Fitting a helical minibinder to a cupin surface

The surface this binder covers is a largely hydrophobic stretch of beta sheet, bordered by a proline-rich loop and a few charged side chains. It belongs to a cupin type-2 domain-containing protein from Micromonospora. The starting binder has 74 residues and meets it with three helices.

Target sequence: MQSTNPATTSGVATFDHWYDFTEGGPVHRALLPFPSTAPAPFEVARWSVAPNTSNDLDVHRSREVWIIVSGTGTLTFADQTGVLRAGDVAAFDSRVPHQIRNDGPDPLVAISVYWLQADD

Starting binder: SDEDELMQAMIEALISAIIQLMQQEGNNKSAEEIEDRLMRLLADFMEEFAEANGGDDDAAFEFLFLLYFFRRRR

In silico complex, binder last:
Amino acid sequence: MQSTNPATTSGVATFDHWYDFTEGGPVHRALLPFPSTAPAPFEVARWSVAPNTSNDLDVHRSREVWIIVSGTGTLTFADQTGVLRAGDVAAFDSRVPHQIRNDGPDPLVAISVYWLQADD
Amino acid sequence: SDEDELMQAMIEALISAIIQLMQQEGNNKSAEEIEDRLMRLLADFMEEFAEANGGDDDAAFEFLFLLYFFRRRR
Repeated sequence: MQSTNPATTSGVATFDHWYDFTEGGPVHRALLPFPSTAPAPFEVARWSVAPNTSNDLDVHRSREVWIIVSGTGTLTFADQTGVLRAGDVAAFDSRVPHQIRNDGPDPLVAISVYWLQADD
Repeated sequence: SDEDELMQAMIEALISAIIQLMQQEGNNKSAEEIEDRLMRLLADFMEEFAEANGGDDDAAFEFLFLLYFFRRRR
């Protein structure tokens, strides 16, 4: 049976971390746990943004790549904007602010890979 | 450190492979196909990472199993 405890549950995989909920819950995110027998060089998350919502503006030391798997969104990063759609990849250096708005009719679904790099 | 440099080189190779995958297939496959291809790329990377750090295939198989359930939840 899946447990609500994150990452510490053995056996069948559990994905119990949800981040970036705004009040009302337009963003859903799940973290992929890593096997305890290997160090984790990066984190992987799958997340979605509901139509007509945005995720929170995010700034962090980790570097991050977004892979858009479905839907569209308007990315704001630093002081620039651009449209992302299925098939696009966005990469953010350490501490670059980033946020995406979904003005489309369908959920925006993405995979993130993020990691801490020495000297960042 | 040498461990940090190796880690960075492996992650850079992974990111390059992700970008290449998406450039070649990202606009002509369904979302489910892209997620499957991406998860397999990540699993292959974890297998190489485990081998480089003295691990065995059990960690890679467990990671692939977890990725499969990760995808099914959404």

Structures and outcomes alike are computer predictions, reflecting a model's view of the interface rather than any measurement. Each trial mutates the best binder so far, called the reference, and is compared with it.

1. Q8R+A59L+F65W changes a glutamine lying against target Q117, an alanine grazing target P35 and a phenylalanine with no steady partner. Predicted binding is essentially unchanged, and the starting design remains the reference. R8 keeps its contact and adds a hydrogen bond to the backbone of target A118, while L59 and W65 make little or no contact. These peripheral changes seem to add little overall.

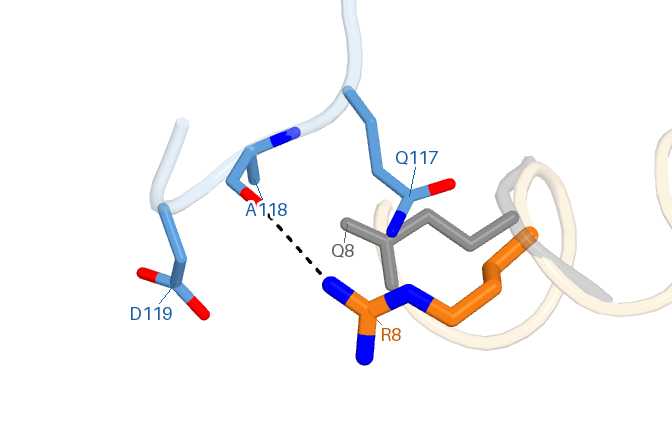
Q8R beside target Q117, A118 and D119, with the old side chain gray, the new one orange and target residues blue. In every panel, a dashed line is a polar contact in that particular model; the description keeps to bonds found in a majority of the models.

2. L14F+L66K replaces two leucines, one in helix 1 against target F42 and one in helix 3 against target P33. By the model, the variant is far less likely to bind. It has no reliable placement, so the cause must be inferred: phenylalanine may crowd a snug site, or lysine may bring charge into nonpolar surroundings.

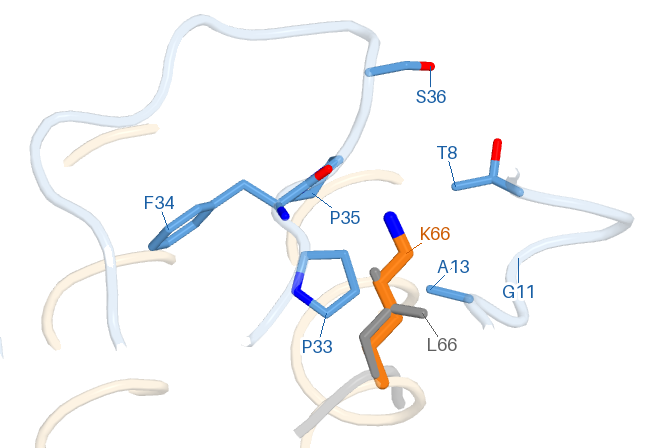
L66K with target P33, F34, P35 and S36.

3. A31V+R73Q alters a helix 2 alanine that brushes target V69 and S70, along with a helix 3 arginine that has no lasting contact. The predicted effect is strongly negative, and the model cannot settle on a complex. Valine is bulkier than alanine and less comfortable in a helix, but such sparse contacts do not explain so large a loss.

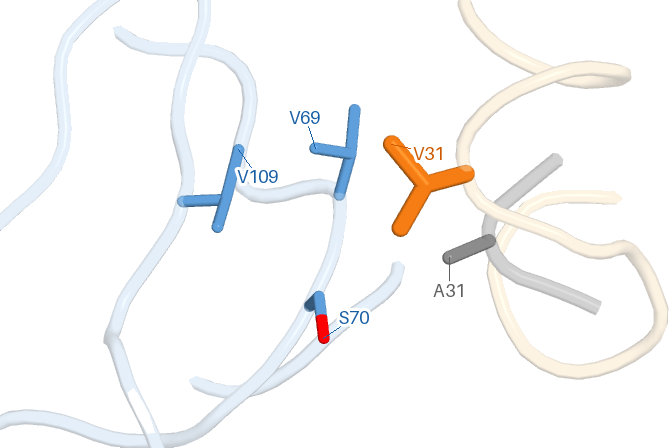
A31V with target V69, S70 and V109.

4. I11L+I18V makes two conservative swaps in helix 1, where I11 touches target P41 and W115 and I18 rests on target I67. The modelled interface deteriorates severely, leaving no dependable pose. Leucine moves a branch point and valine removes a carbon, so shape may matter as well as hydrophobicity at one or both sites.

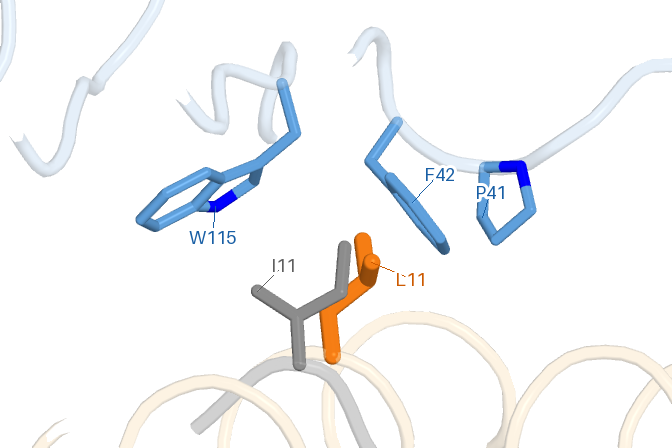
I11L with target P41, F42 and W115.

5. D4A+N27R changes a helix 1 aspartate lying against target A118 and a loop asparagine that skims target A86 and G87. The pair is predicted to improve binding and becomes the reference. In a shifted pose, A4 has no steady partner, while R27 forms a salt bridge with target D88 and lies along target R85 despite their like charges. The bridge is a plausible source of the gain, though neither mutation is tested alone.

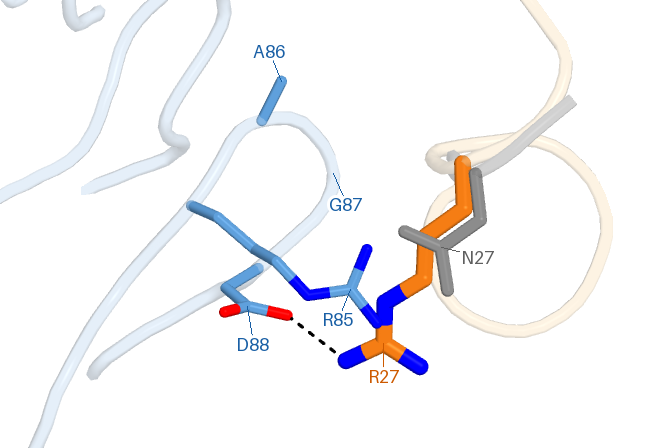
N27R with target R85, A86, G87 and D88.

6. I18N+F69V+F70Y revisits the isoleucine on target I67 and changes two helix 3 rings, F69 glancing off target F15 and F70 against target W18 and L32. Binding becomes much less likely, by the model, and no trustworthy complex emerges. A polar asparagine facing the hydrophobic sheet is a reasonable suspect, although either ring change could contribute.

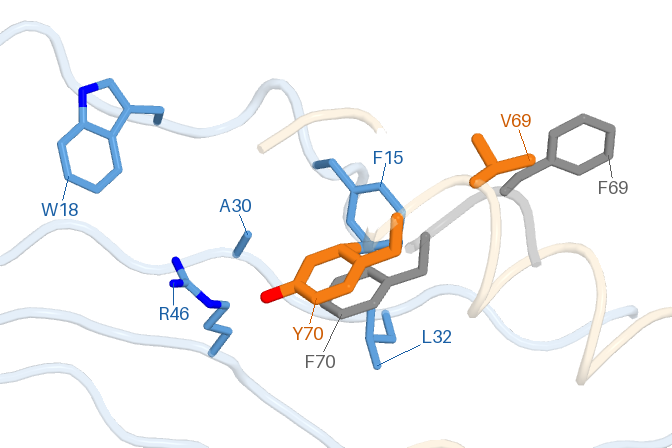
F70Y and F69V with target F15, W18, L32 and R46.

7. G26W+M46E replaces a loop glycine lightly touching target A86 and G87, and a helix 2 methionine that meets target F34 and A40. This is predicted to impair binding severely, with the binder's position left uncertain. Glutamate would be costly to bury among those nonpolar residues, and tryptophan may not suit a turn made with flexible glycine.

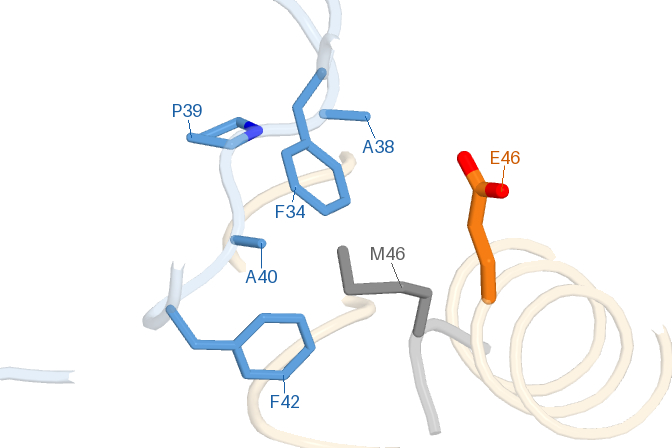
M46E with target F34, A40 and F42.

8. M7F+L38N+L42M changes three hydrophobic contacts: M7 with target P41, L38 with target I67 and I111, and L42 with target F42 and V44. The modelled interface deteriorates so far that no pose is convincing. L38N is the sharpest chemical change, putting an amide against two isoleucines, but its effect cannot be separated from the others.

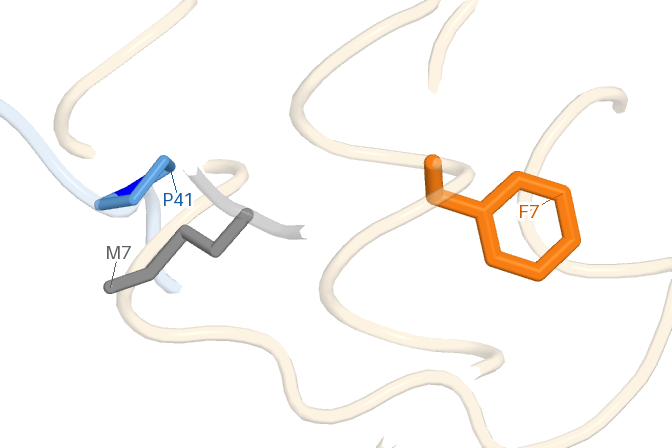
M7F with target P41.

9. F49L+N53V+F70Q removes the rings touching target P41 (from F49) and target W18 and L32 (from F70), and swaps an asparagine with no regular partner. The predicted effect is negative. The binder adopts a different pose, in which L49 only grazes target P41 and neither V53 nor Q70 holds a contact. Losing aromatic surface probably accounts for some of the decline.

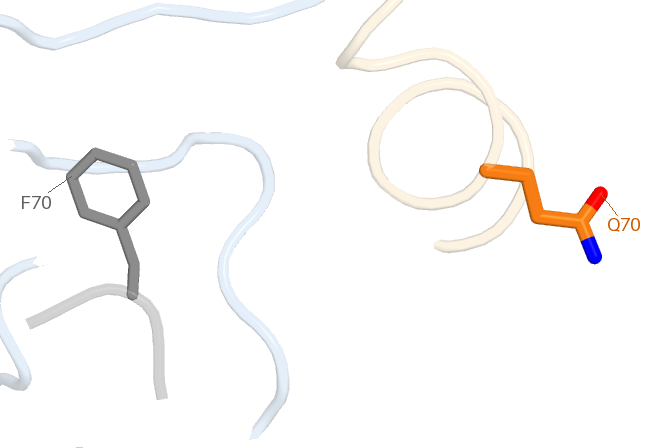
F70Q, with no target residue close enough to draw.

10. L14A+E62R+L66I alters the leucine on target F42, a glutamate hydrogen-bonded to target T37 and the leucine now against target F34 and P35. The model finds this variant far less likely to bind and cannot place it reliably. Alanine may leave a gap where phenylalanine earlier may have been too large, though both trials also change binder position 66.

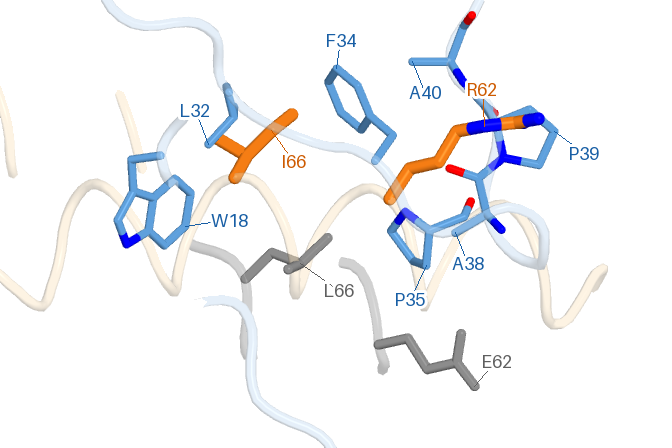
L66I and E62R with target L32, F34, P35 and A38.

11. R27Q+L66F+R73Y replaces the arginine bridging to target D88, the leucine on target F34 and P35, and an arginine just reaching target F15. Together they are predicted to impair binding. The pose shifts, Q27 merely brushes target A86, and neither new ring finds a steady partner. Neutral glutamine cannot form the salt bridge, which fits a useful role for R27, but the lost contacts of binder L66 may matter too.

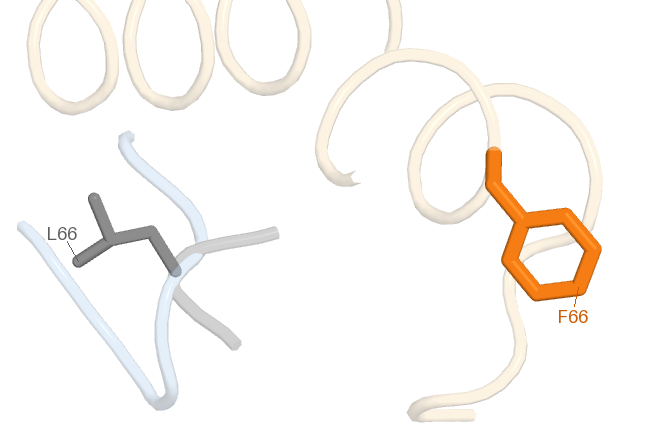
L66F, with no target residue within drawing distance.

12. F49V+L67G shrinks the phenylalanine on target P41 and a helix 3 leucine that has no stable contact in this reference. The modelled interface deteriorates. The binder shifts, and neither new residue engages the target. Valine may be too short to reach the proline, while glycine could loosen helix 3 by making its backbone more flexible.

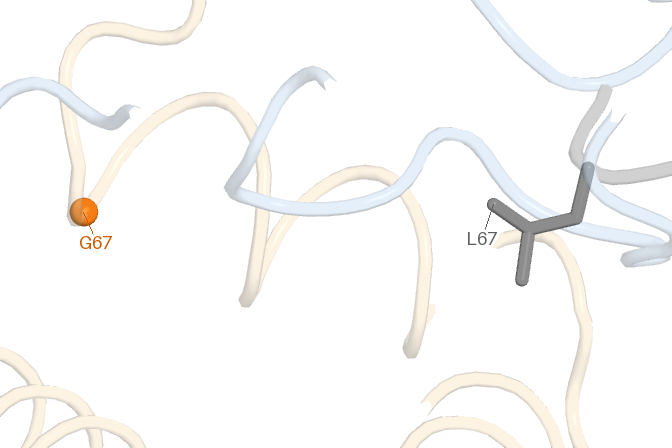
L67G, with no target residue near enough to show.

13. M22Y+R73Y puts tyrosine in place of the helix 1 methionine touching target I67, G87 and V89, and of the arginine skimming target F15. The predicted effect is large and negative, with no credible bound arrangement. Since R73Y still allows a pose in trial 11, suspicion falls on M22Y: a rigid ring may not fit where methionine can bend.

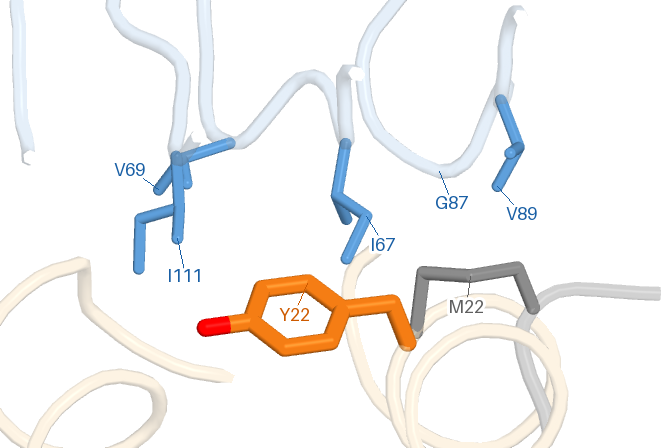
M22Y with target I67, G87 and V89.

14. I19F+M22W enlarges that same methionine, on target I67, G87 and V89, and a nearby isoleucine in slight contact with target V89. By the model, binding is much less likely, and the complex is unresolved. A second aromatic substitution at binder position 22 supports the idea of limited room, although F19 could add crowding of its own.

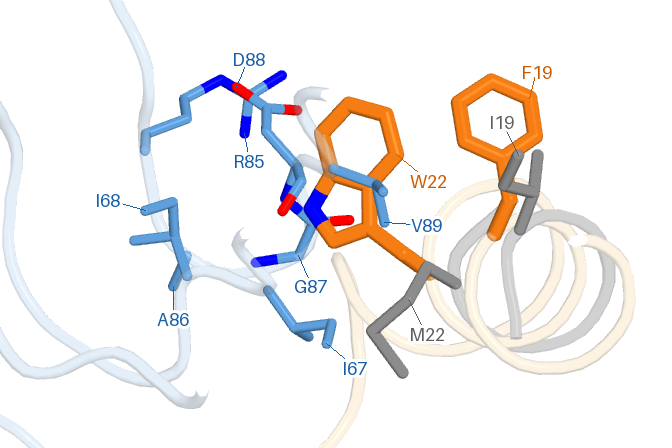
M22W and I19F with target I67, G87, D88 and V89.

15. I11Q+L42F+L67R changes one residue in each helix: I11 touches target P41 and W115, L42 touches target F42 and V44, and L67 has no steady partner. The modelled interface improves, making this the new reference. In a different pose, binder F42 reaches target F34, F42, V44 and V113, Q11 stays against target W115, and R67 remains unengaged. The larger ring plausibly fills the hydrophobic patch better than leucine, but the three mutations share the result.

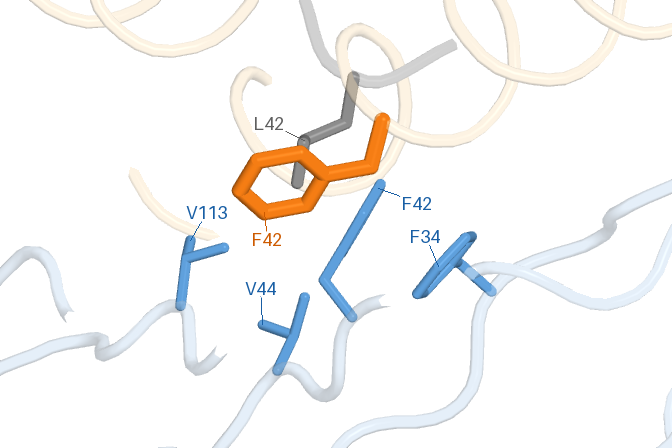
Binder L42F with target F34, F42, V44 and V113.

16. I15E+I18R+L38A changes three residues facing the sheet: I15 on target V65 and W115, I18 on target I67 and V89, and L38 on target I67 and I111. The combination is predicted to impair binding greatly, and no reliable pose remains. Burying two charges while trimming a leucine would be expected to disrupt this nonpolar core.

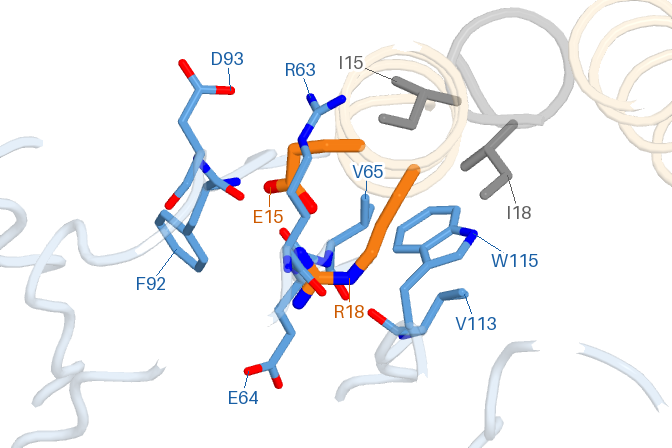
I18R and I15E with target R63, V65, V113 and W115.

17. Y68R+R71L swaps two helix 3 residues, neither in lasting contact with the target. The variant is about as likely to bind, by the model, so the reference stays. The new side chains also make no steady contact, which probably explains why such large chemical changes are tolerated.

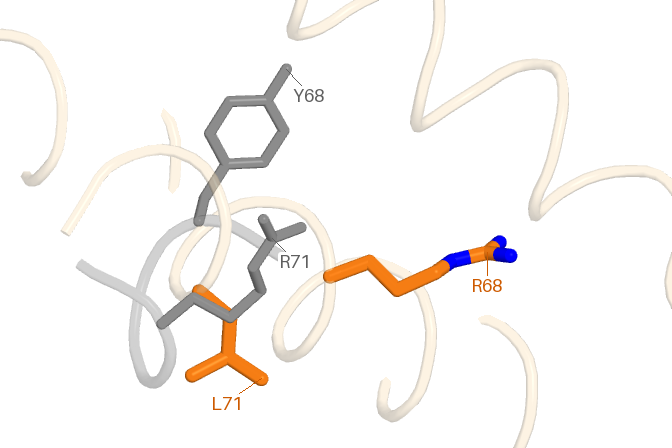
Y68R and R71L, with no target residue close enough to appear.

18. R27P+I34P+L38M replaces the arginine that bridges to target D88 and now hydrogen-bonds to the backbone of target A86, plus I34 on target V69 and L38 on target I67 and I111. The predicted effect is severely negative, with no well-defined complex. Proline cannot make the arginine's interactions, and at position 34 it probably distorts helix 2. The methionine's own effect is unknown.

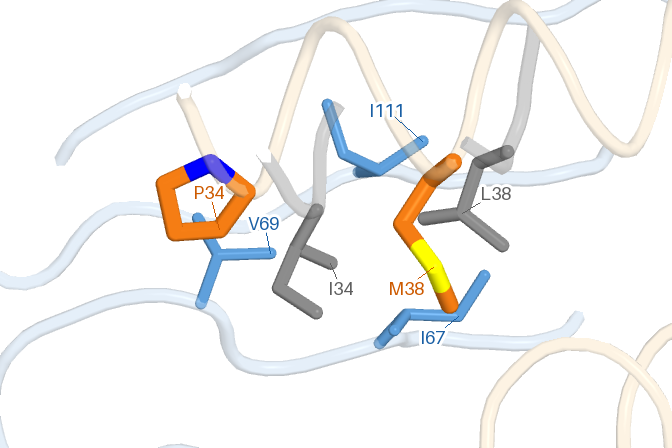
L38M and I34P with target I67, V69 and I111.

The best design overall comes from trial 15 and carries D4A+I11Q+N27R+L42F+L67R. By the model, it is far more likely to bind than the starting binder, and its interface is predicted with confidence.

Final binder: SDEAELMQAMQEALISAIIQLMQQEGRNKSAEEIEDRLMRLFADFMEEFAEANGGDDDAAFEFLFLRYFFRRRR

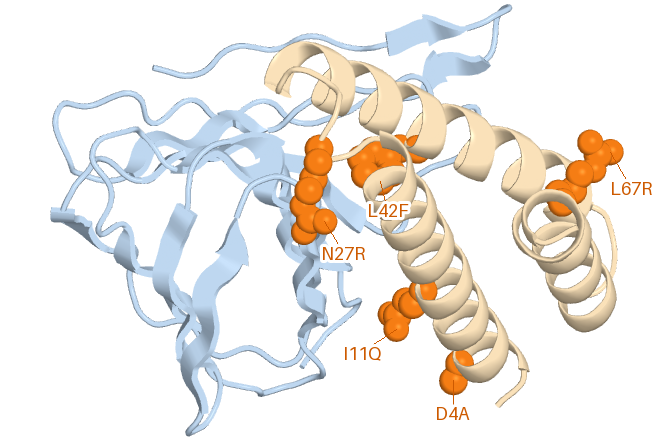
The whole final complex, with the target pale blue, the binder pale orange and side chains that differ from the start as orange spheres.

The predictions favor a closely fitted hydrophobic face built from helices 1 and 2. On helix 1, binder L14 and I15 cover target F42, V65 and W115, while binder I18 and M22 cover target I67 and V89. On helix 2, binder L38 meets target I67 and I111, and binder M46 lies against the loop around target A40 and P41. Medium-sized nonpolar side chains appear to suit these positions, whereas binder position 42 has room for phenylalanine. Helix 3 makes no steady contact in the final model.

Around that face, the favored design pairs charges: binder R27 with target D88, binder E35 with target R46, and binder E12 with target R63. Only the first pair is probed by mutation, and the results point to arginine there. Binder position 11 can accommodate polar glutamine, at least alongside L42F and L67R.

The predictions disfavor variants with polar or charged residues in the hydrophobic core, aromatic rings at binder positions 14 and 22, smaller side chains at 14, 18 and 38, or proline and glycine within helices. Because the mutations come in groups, each of these is an inference. Together they favor preserving the core's fit, adding bulk only where there is space, and placing charges at the rim beside an opposite partner.